# Designing a minibinder against a secreted protein from Aequorivita

The target, a secreted protein from Aequorivita: MKTIKTISFAFIIAFFSTSLAAQEFQVPQNVTLQNESDFKNYESDVVNAVTWLENTPVNQQSAKRKEVNTFLLQWMTGTPTISIDLGEFQTGLTADNPDLLVMYLAGWSKFAIENPAEKDNKLMCNLAAVKSVLNLYSNNLGKGISKNKKIEKLLKMDESKLQAYVQKEIK

The starting binder: MSLSERYDRLSEEERERLRERFPGKQIRVHGARAVREAIRRFDRLFEDADDDEEAVELGLTIIVALMGQL

Predicted complex (target, then binder):
């Protein structure tokens, strides 16, 4: 007589609340940015806003995306602590796409806030911004972002190749 | 009306007031072609902002700063 042993494992539901928190991000109201401490006080909101941009499809929630973009640009154009340098490399990489350009600026800012010792390291700031653009592109290709040959080339590079490429382009 | 068209209608005094509101050039763009490409993207980013005065003013401030880099 064959005994069949059936082991039923309880299904473990693990909910990752990070994605839910990004969807629930609310842009601060009545933002005042007059002095350095004001900018410092909003840094966690800036990081959360950038995370929301990264995780939200560009063809969804367009009204909220405009609100998030406005908040981020208010902070990034006024902050005393971060300077972002763009040239033909960055405008070429983000070719005719406002969402990719904003993501470049946002990715730079988030990296500089999270890594204050590196805020003046142009290579590392540009590399973080490039990675943010590549990620947004990959998540939205054919869903609000069109194919870009320059981005496709970079997506095939490993980390060391990508870093060497970025170093050469920003010189 | 695009931000570029709004910029064209500003007096030099109005442009200077916008520069003073955001006096640092925290977003610096190097090279005339890159500046023109950045302006085009901000024009598209703000193209639906006509009913939001704060967004229009922010967009104009960015355009004024970029035009100063040409």
């Amino acid at each position: 007589m064959k005994t069949i042993k059936t082991i039923s494992f309880a299904f473990i539901i693990a909910f990752f609340s990070t994605s839910l928190a990004a969807q629930e991000f609310q842009v601060p109201q009545n933002v005042t940015l007059q002095n350095e401490s004001d900018f410092k006080n909003y840094e966690s909101d800036v990081v959360n806003a950038v995370t929301w941009l990264e995780n939200t499809p560009v063809n969804q929630q367009s009204a909220k995306r405009k609100e998030v973009n406005t908040f981020l640009l208010q902070w990034m154009t006024g902050t005393p602590t971060i300077s972002i340098d763009l040239g033909e490399f960055q405008t070429g990489l983000t070719a005719d796409n406002p969402d990719l350009l904003v993501m470049y600026l946002a990715g730079w800012s988030k990296f500089a806030i999270e890594n204050p010792a590196e805020k003046d390291n142009k290579l590392m700031c540009n590399l973080a911004a490039v990675k943010s653009v590549l990620n947004l592109y990959s998540n939205n290709l054919g869903k609000g972002i069109s194919k870009n040959k320059k981005i496709e080339k970079l997506l095939k590079m490993d980390e060391s190749k990508l870093q060497a490429y970025v170093q050469k382009e920003i010189k | 009306m695009s931000l570029s068209e709004r910029y064209d209608r500003l007096s030099e005094e109005e442009r200077e007031r916008l520069r003073e509101r955001f006096p640092g050039k925290q977003i610096r763009v190097h090279g005339a072609r890159a500046v023109r490409e950045a302006i085009r993207r901000f024009d598209r980013l703000f193209e639906d902002a006509d009913d939001d005065e704060e967004a229009v003013e922010l967009g104009l401030t960015i355009i004024v700063a970029l035009m100063g880099q040409l």

All structures and binding outcomes described here come from computation, and none has been measured.

## Round 1

What does Q26->R/H30->K do in the binder's strand and the loop before it? Predicted binding is unchanged, so the starting binder remains the working design. R26 keeps the glutamine's contacts and also reaches target P80. K30 loses the histidine's hydrogen bond and packing with target D85. Both positions still pair with the target strand through backbone hydrogen bonds, which may explain the tolerance.

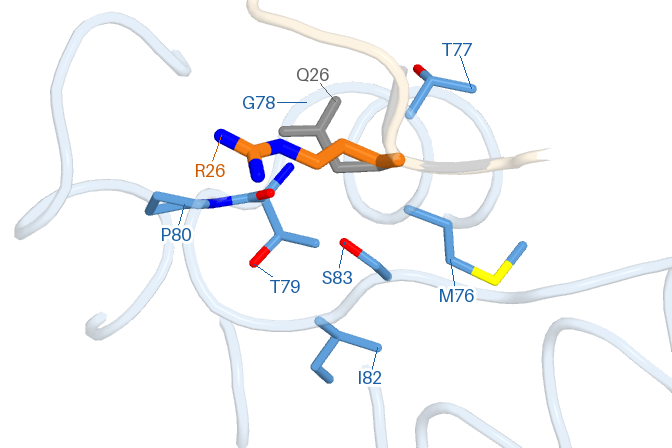
Q26->R beside target T77 to P80, with the old side chain gray, the new one orange and the target's residues blue. The close-ups each come from a single predicted structure, whose polar contacts are dashed; the text counts only contacts that most of the models share.

## Round 2

How does I62->V fare in the binder's fourth helix? The modelled interface deteriorates, and the edit is dropped. Isoleucine rests against L73 and T77 on a target helix, whereas valine, one carbon smaller, only grazes T77. Binder R41 also loses its hydrogen bond to the backbone of target T94. Valine probably lacks the reach this position needs.

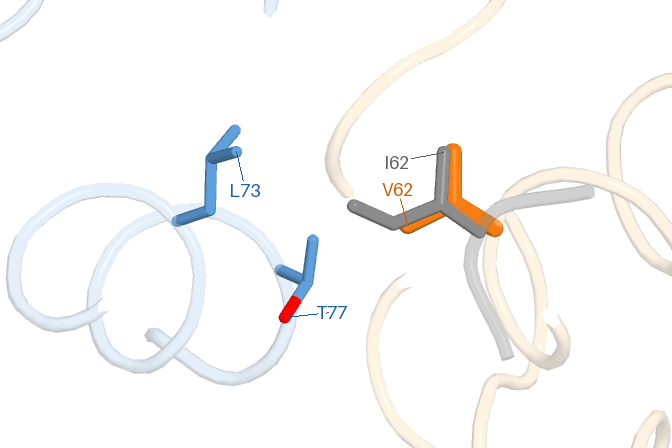
I62->V with target L73 and T77.

## Round 3

What follows from L3->I/R41->Q, in the binder's first and third helices? Predicted binding is improved, and this becomes the working design.

Position 3 has no lasting target contact with either residue. R41 hydrogen-bonds to the backbone of target T91 and T94 and lies against A95 and L101. Q41 gives up that packing but keeps the T91 bond, and it both hydrogen-bonds to and packs against T94. Elsewhere, binder F22, F42 and E54 gain contact with target T77, L105 and T70, respectively. A shorter, neutral amide may suit this threonine-lined patch, though neither edit is tested alone.

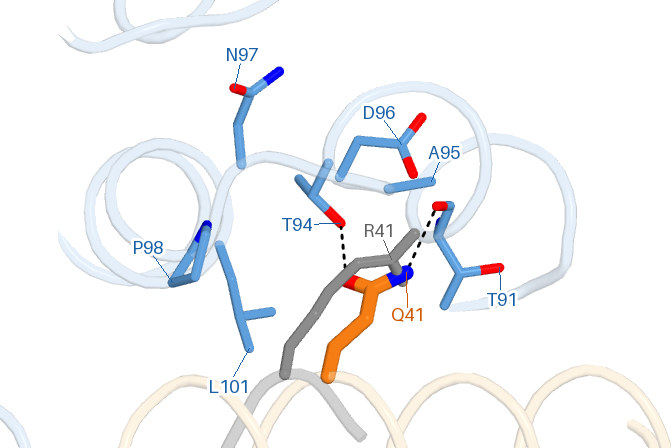
R41->Q with target T91, T94, A95 and L101.

## Round 4

What happens with I62->S? Predicted binding is reduced, so I62 stays. The isoleucine leans on target T77, while serine makes no consistent contact, and binder F42 loses target L105. As with valine, the likely problem is a side chain too small to fill the space against the target helix.

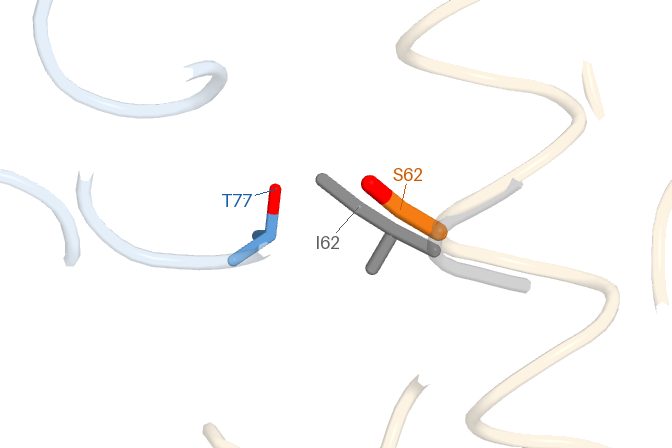
I62->S with target T77.

## Round 5

Does F22->A, in a binder loop, make a difference? The modelled interface is about as good as before, and the edit is not kept. Removing the ring removes its contact with target T77, while binder I27 picks up target L86. The phenylalanine's contact appears dispensable.

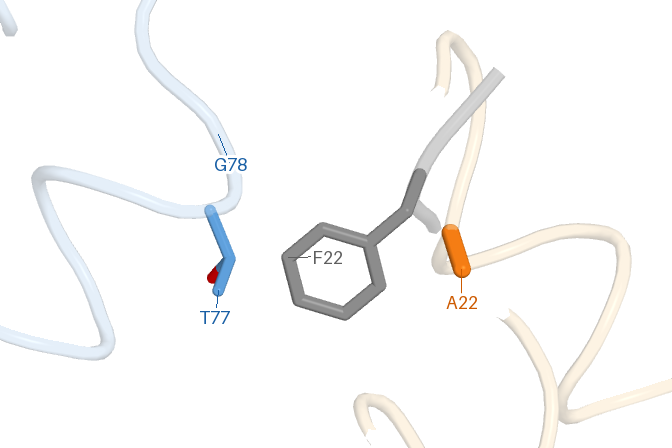
F22->A near target T77 and G78.

## Round 6

How does Q26->R/H30->K fare now that the binder carries I3 and Q41? Again predicted binding is unchanged, and the working design stands. R26 adds target P80, K30 lets go of target D85, and binder I27 gains target L86. The backbone pairing survives, as expected of bonds that use no side-chain atoms.

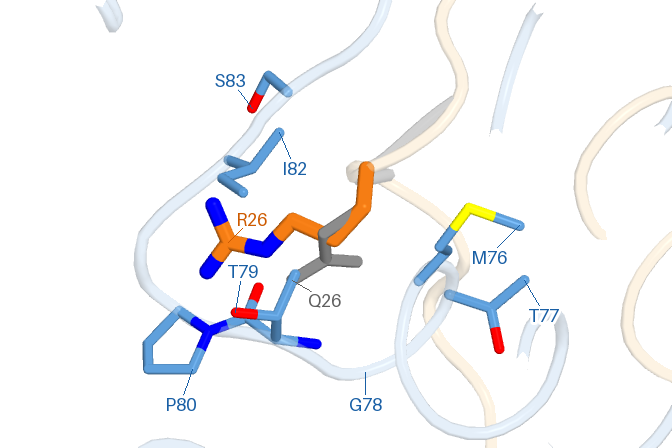
Q26->R with target T77, G78, T79 and P80.

## Round 7

What does E54->Y/L58->V do in the fourth helix? Predicted binding holds level, and neither edit is carried forward. Like the glutamate, Y54 lies against target T70 and Q74 and hydrogen-bonds to Q74. V58 covers target T70, L73 and Q74 just as leucine does. Both replacements seem able to do the same jobs as the originals.

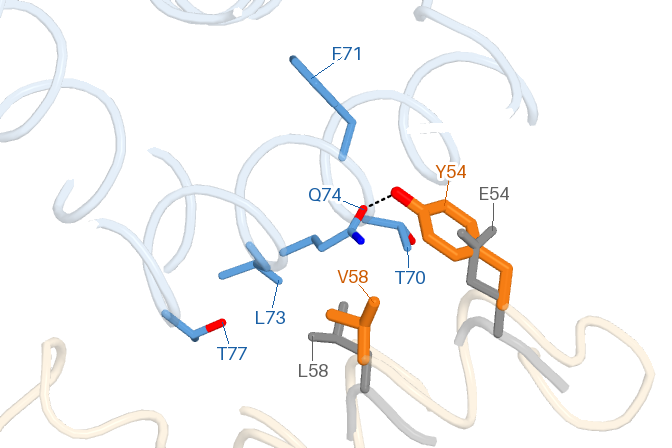
E54->Y/L58->V with target T70, L73 and Q74.

## Round 8

And Q26->R/A34->Q, which pairs the loop edit with one in the third helix? The modelled interface neither improves nor deteriorates, so the pair is set aside. R26 once more reaches target P80, and Q34 sits on target G87 and E88 as alanine does. Binder I27 gains target L86, while binder R33 loses its packing against target E88. The longer side chains fit, with no evident advantage.

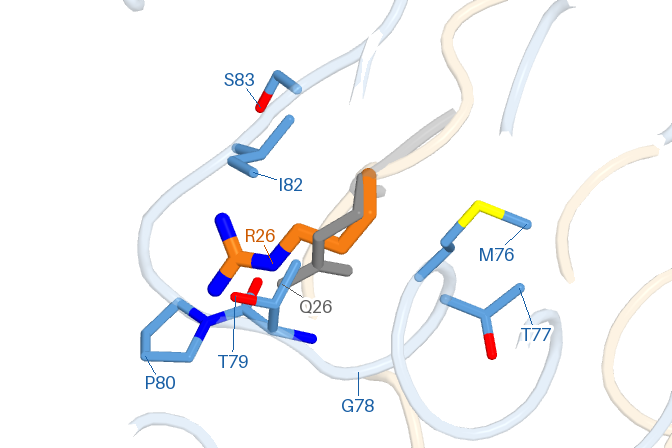
Q26->R with target T77, G78, T79 and P80.

## Round 9

What comes of combining Q26->R/E54->Y? Predicted binding stays much the same, as does the working design. R26 now hydrogen-bonds to the backbone of target P80 as well as T79. Y54 preserves the contacts with target T70 and Q74, and binder F22 slips off target T77. An extra hydrogen bond need not bring a gain, perhaps because water can satisfy the same groups.

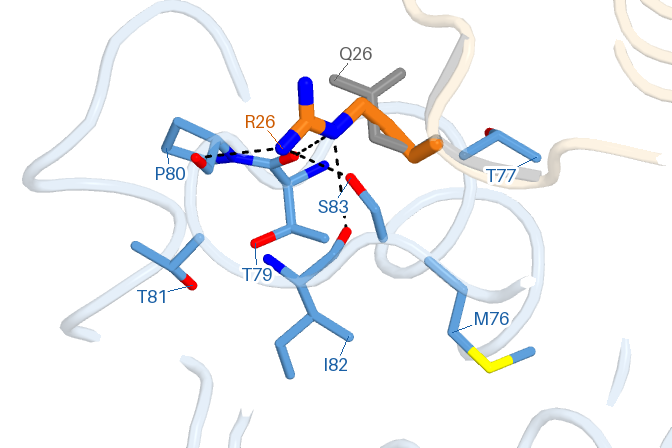
Q26->R with target T77, T79, P80 and I82.

## Round 10

Does R9->A matter in the binder's first helix? Predicted binding is unchanged, and R9 is retained. Neither residue stays in touch with the target, so this positive charge probably contributes little to the interface.

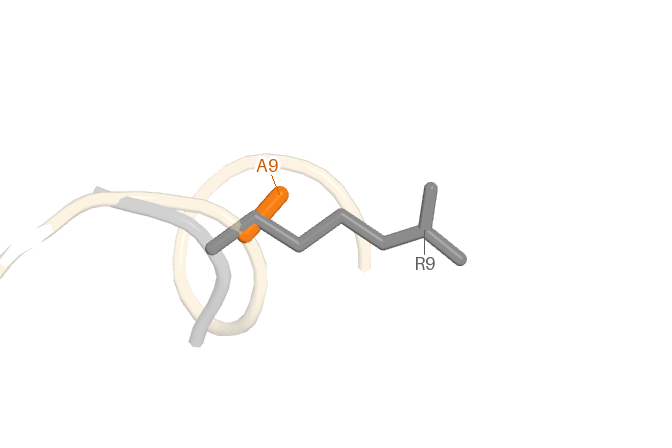
R9->A, with no target residue close enough to be drawn.

## Round 11

What does E54->Y do alone? It leaves the modelled interface at the same level and is not adopted. Either residue packs against target T70 and Q74 and hydrogen-bonds to Q74. This polar spot apparently does not require a negative charge on the binder.

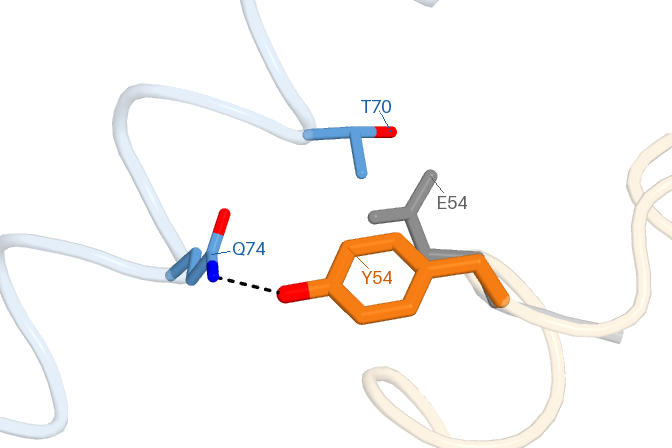
E54->Y with target T70 and Q74.

## Round 12

How does A34->Q fare by itself? There is no clear change in predicted binding, so A34 stays. The glutamine keeps target G87 and E88 and adds a hydrogen bond to T91, and binder I27 gains target L86. Binder R33 and R44, however, lose their packing against target E88 and D96, respectively. The gains and losses may cancel.

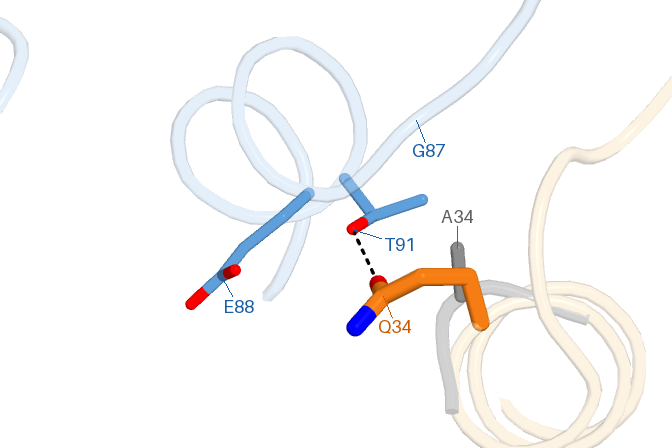
A34->Q with target G87, E88 and T91.

## Round 13

What is the effect of Q26->R alone? Predicted binding is unchanged, and Q26 remains. Both residues lie along target T77, G78 and T79 and hydrogen-bond to the backbone of T79 and I84. In this working design, arginine's added reach to target P80 seems to count for little.

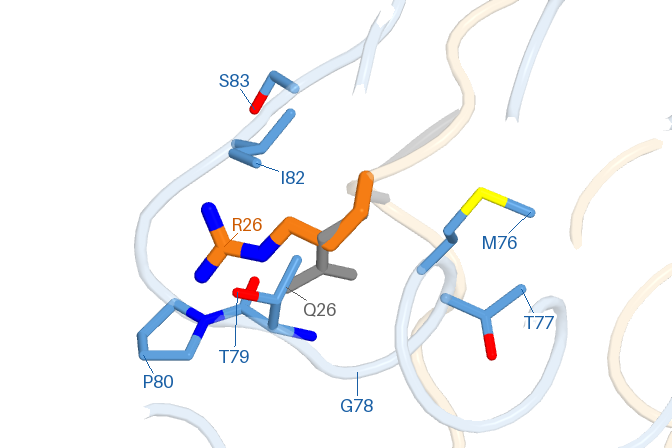
Q26->R with target T77, G78, T79 and P80.

## Round 14

What happens with A38->V in the third helix? The modelled interface comes out about even, and the edit is left behind. Alanine only brushes target T91, and valine adds equally faint contacts with L86 and L101. Meanwhile, binder F42 loses target L105 and binder F46 loses target L73. The extra bulk may shift the packing without tightening it.

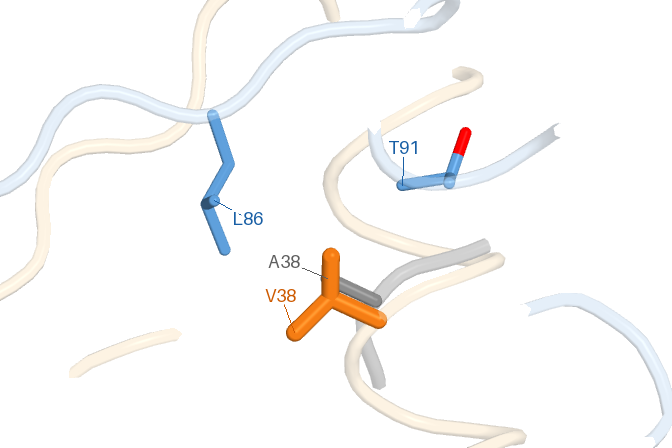
A38->V with target L86 and T91.

## Round 15

How does R44->H/L45->V fare further along that helix? Predicted binding is about the same, so the working design keeps R44 and L45. H44 still touches target P98 but loses the arginine's packing against D96 and its hydrogen bond to that residue's backbone. V45 retains the nonpolar contacts with target P98 and V102, which may matter more than the D96 contact.

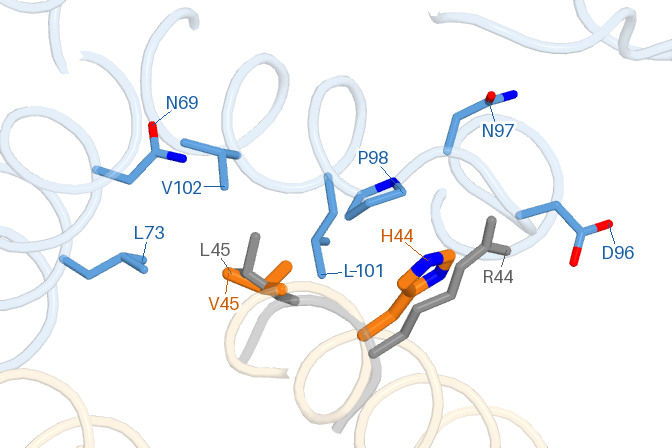
R44->H/L45->V with target D96, P98 and V102.

## Round 16

What does I62->Y do in the fourth helix? The modelled interface improves, and Y62 joins I3 and Q41 in the working design.

In the preceding working design, isoleucine packs only against target T77. Tyrosine covers both L73 and T77 and hydrogen-bonds to the backbone of L73. Binder Q26 gains target M76 and I82, and binder I27 also gains M76, although binder E54 stops packing against target Q74. A long aromatic side chain with a polar tip plausibly fills space that the smaller residues leave open. As the only edit, it accounts for the gain, though the shares of ring and hydroxyl are unknown.

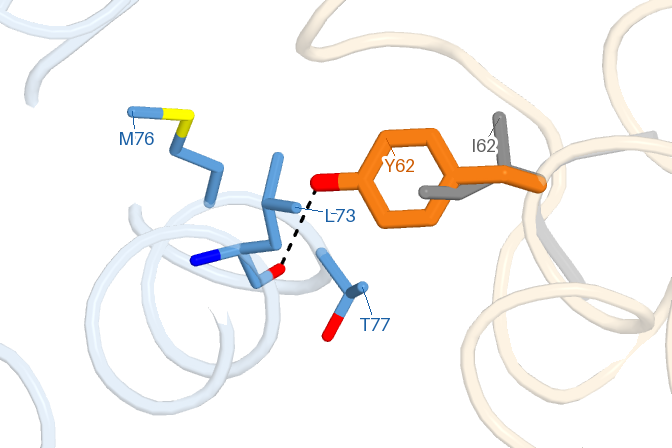
I62->Y with target L73, M76 and T77.

## Round 17

What follows from R33->K/Y62->L, in the third and fourth helices? Predicted binding is reduced, and both edits are discarded. K33 still touches target E88 but loses the arginine's salt bridge. L62 keeps target T77 but neither packs against nor hydrogen-bonds to L73. Binder Q26 and I27 lose the contacts that arrived with tyrosine, while binder E54 regains its packing against target Q74. The result fits a need for reach at position 62, but the lost salt bridge may also contribute.

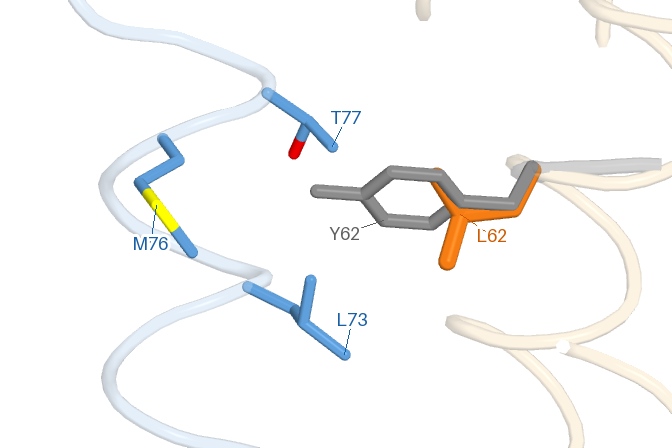
Y62->L with target L73, M76 and T77.

## Round 18

What does Q26->R/E37->I do in the loop and third helix? The modelled interface deteriorates, so the working design is left as it is. R26 gains target P80 but loses M76, T77 and I82. I37 keeps target T91 and adds A95. Binder Q41 trades its backbone hydrogen bond with target T91 for one with T94 and gains A95 and L101. Binder R33 and F42 lose their packing against target E88 and L105, respectively.

Arginine is tolerated in the I62 designs, but it may cost more once Q26 has additional contacts to lose. Isoleucine may also disturb nearby Q41, and the two effects cannot be separated.

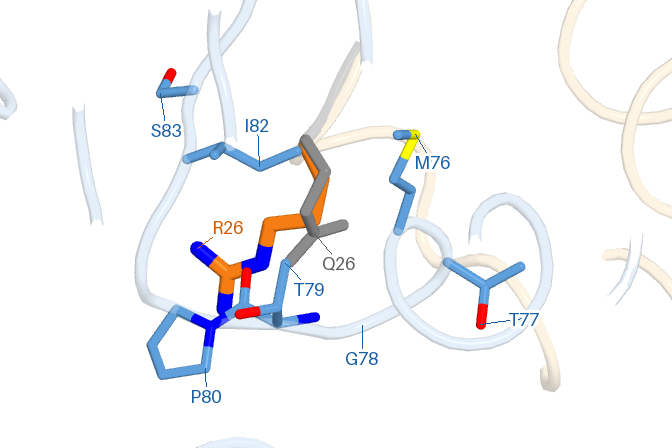
Q26->R with target M76, T77, P80 and I82.

## The best design

The best design carries L3->I/R41->Q/I62->Y. Its predicted binding is improved over the start, and its interface is modelled with confidence.

Its sequence: MSISERYDRLSEEERERLRERFPGKQIRVHGARAVREAIRQFDRLFEDADDDEEAVELGLTYIVALMGQL

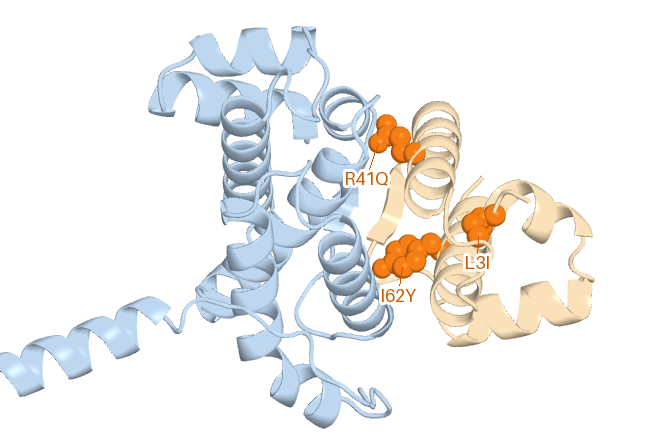
The whole final complex, with the target pale blue, the binder pale orange and the side chains that differ from the start as orange spheres.

## What this target wants from a binder

The predictions most clearly favor tyrosine at binder position 62, where it covers target L73 and T77 and hydrogen-bonds to the backbone. At position 41 they favor a neutral glutamine against target T91 and T94, although that edit is only seen together with L3->I.

Throughout the models, binder residues 26 to 30 pair with target I84 and L86 through the backbone, and R28 forms a salt bridge with target D85. Nonpolar side chains at binder positions 27, 29, 42, 45, 46 and 58 cover target L73, M76, L86, P98, L101, V102 and L105. Binder R33 and D48 add salt bridges to target E88 and K66. Many of these positions are never edited, so their importance is inferred from contacts. Binder positions 9, 22, 34, 38 and 54 tolerate the single edits tried.

The predictions argue against small side chains such as valine or serine at position 62. Once Y62 is present, they also disfavor R33->K/Y62->L and Q26->R/E37->I. They favor filling the space against the target's L73 to T77 stretch while keeping the strand pairing and surrounding packing intact.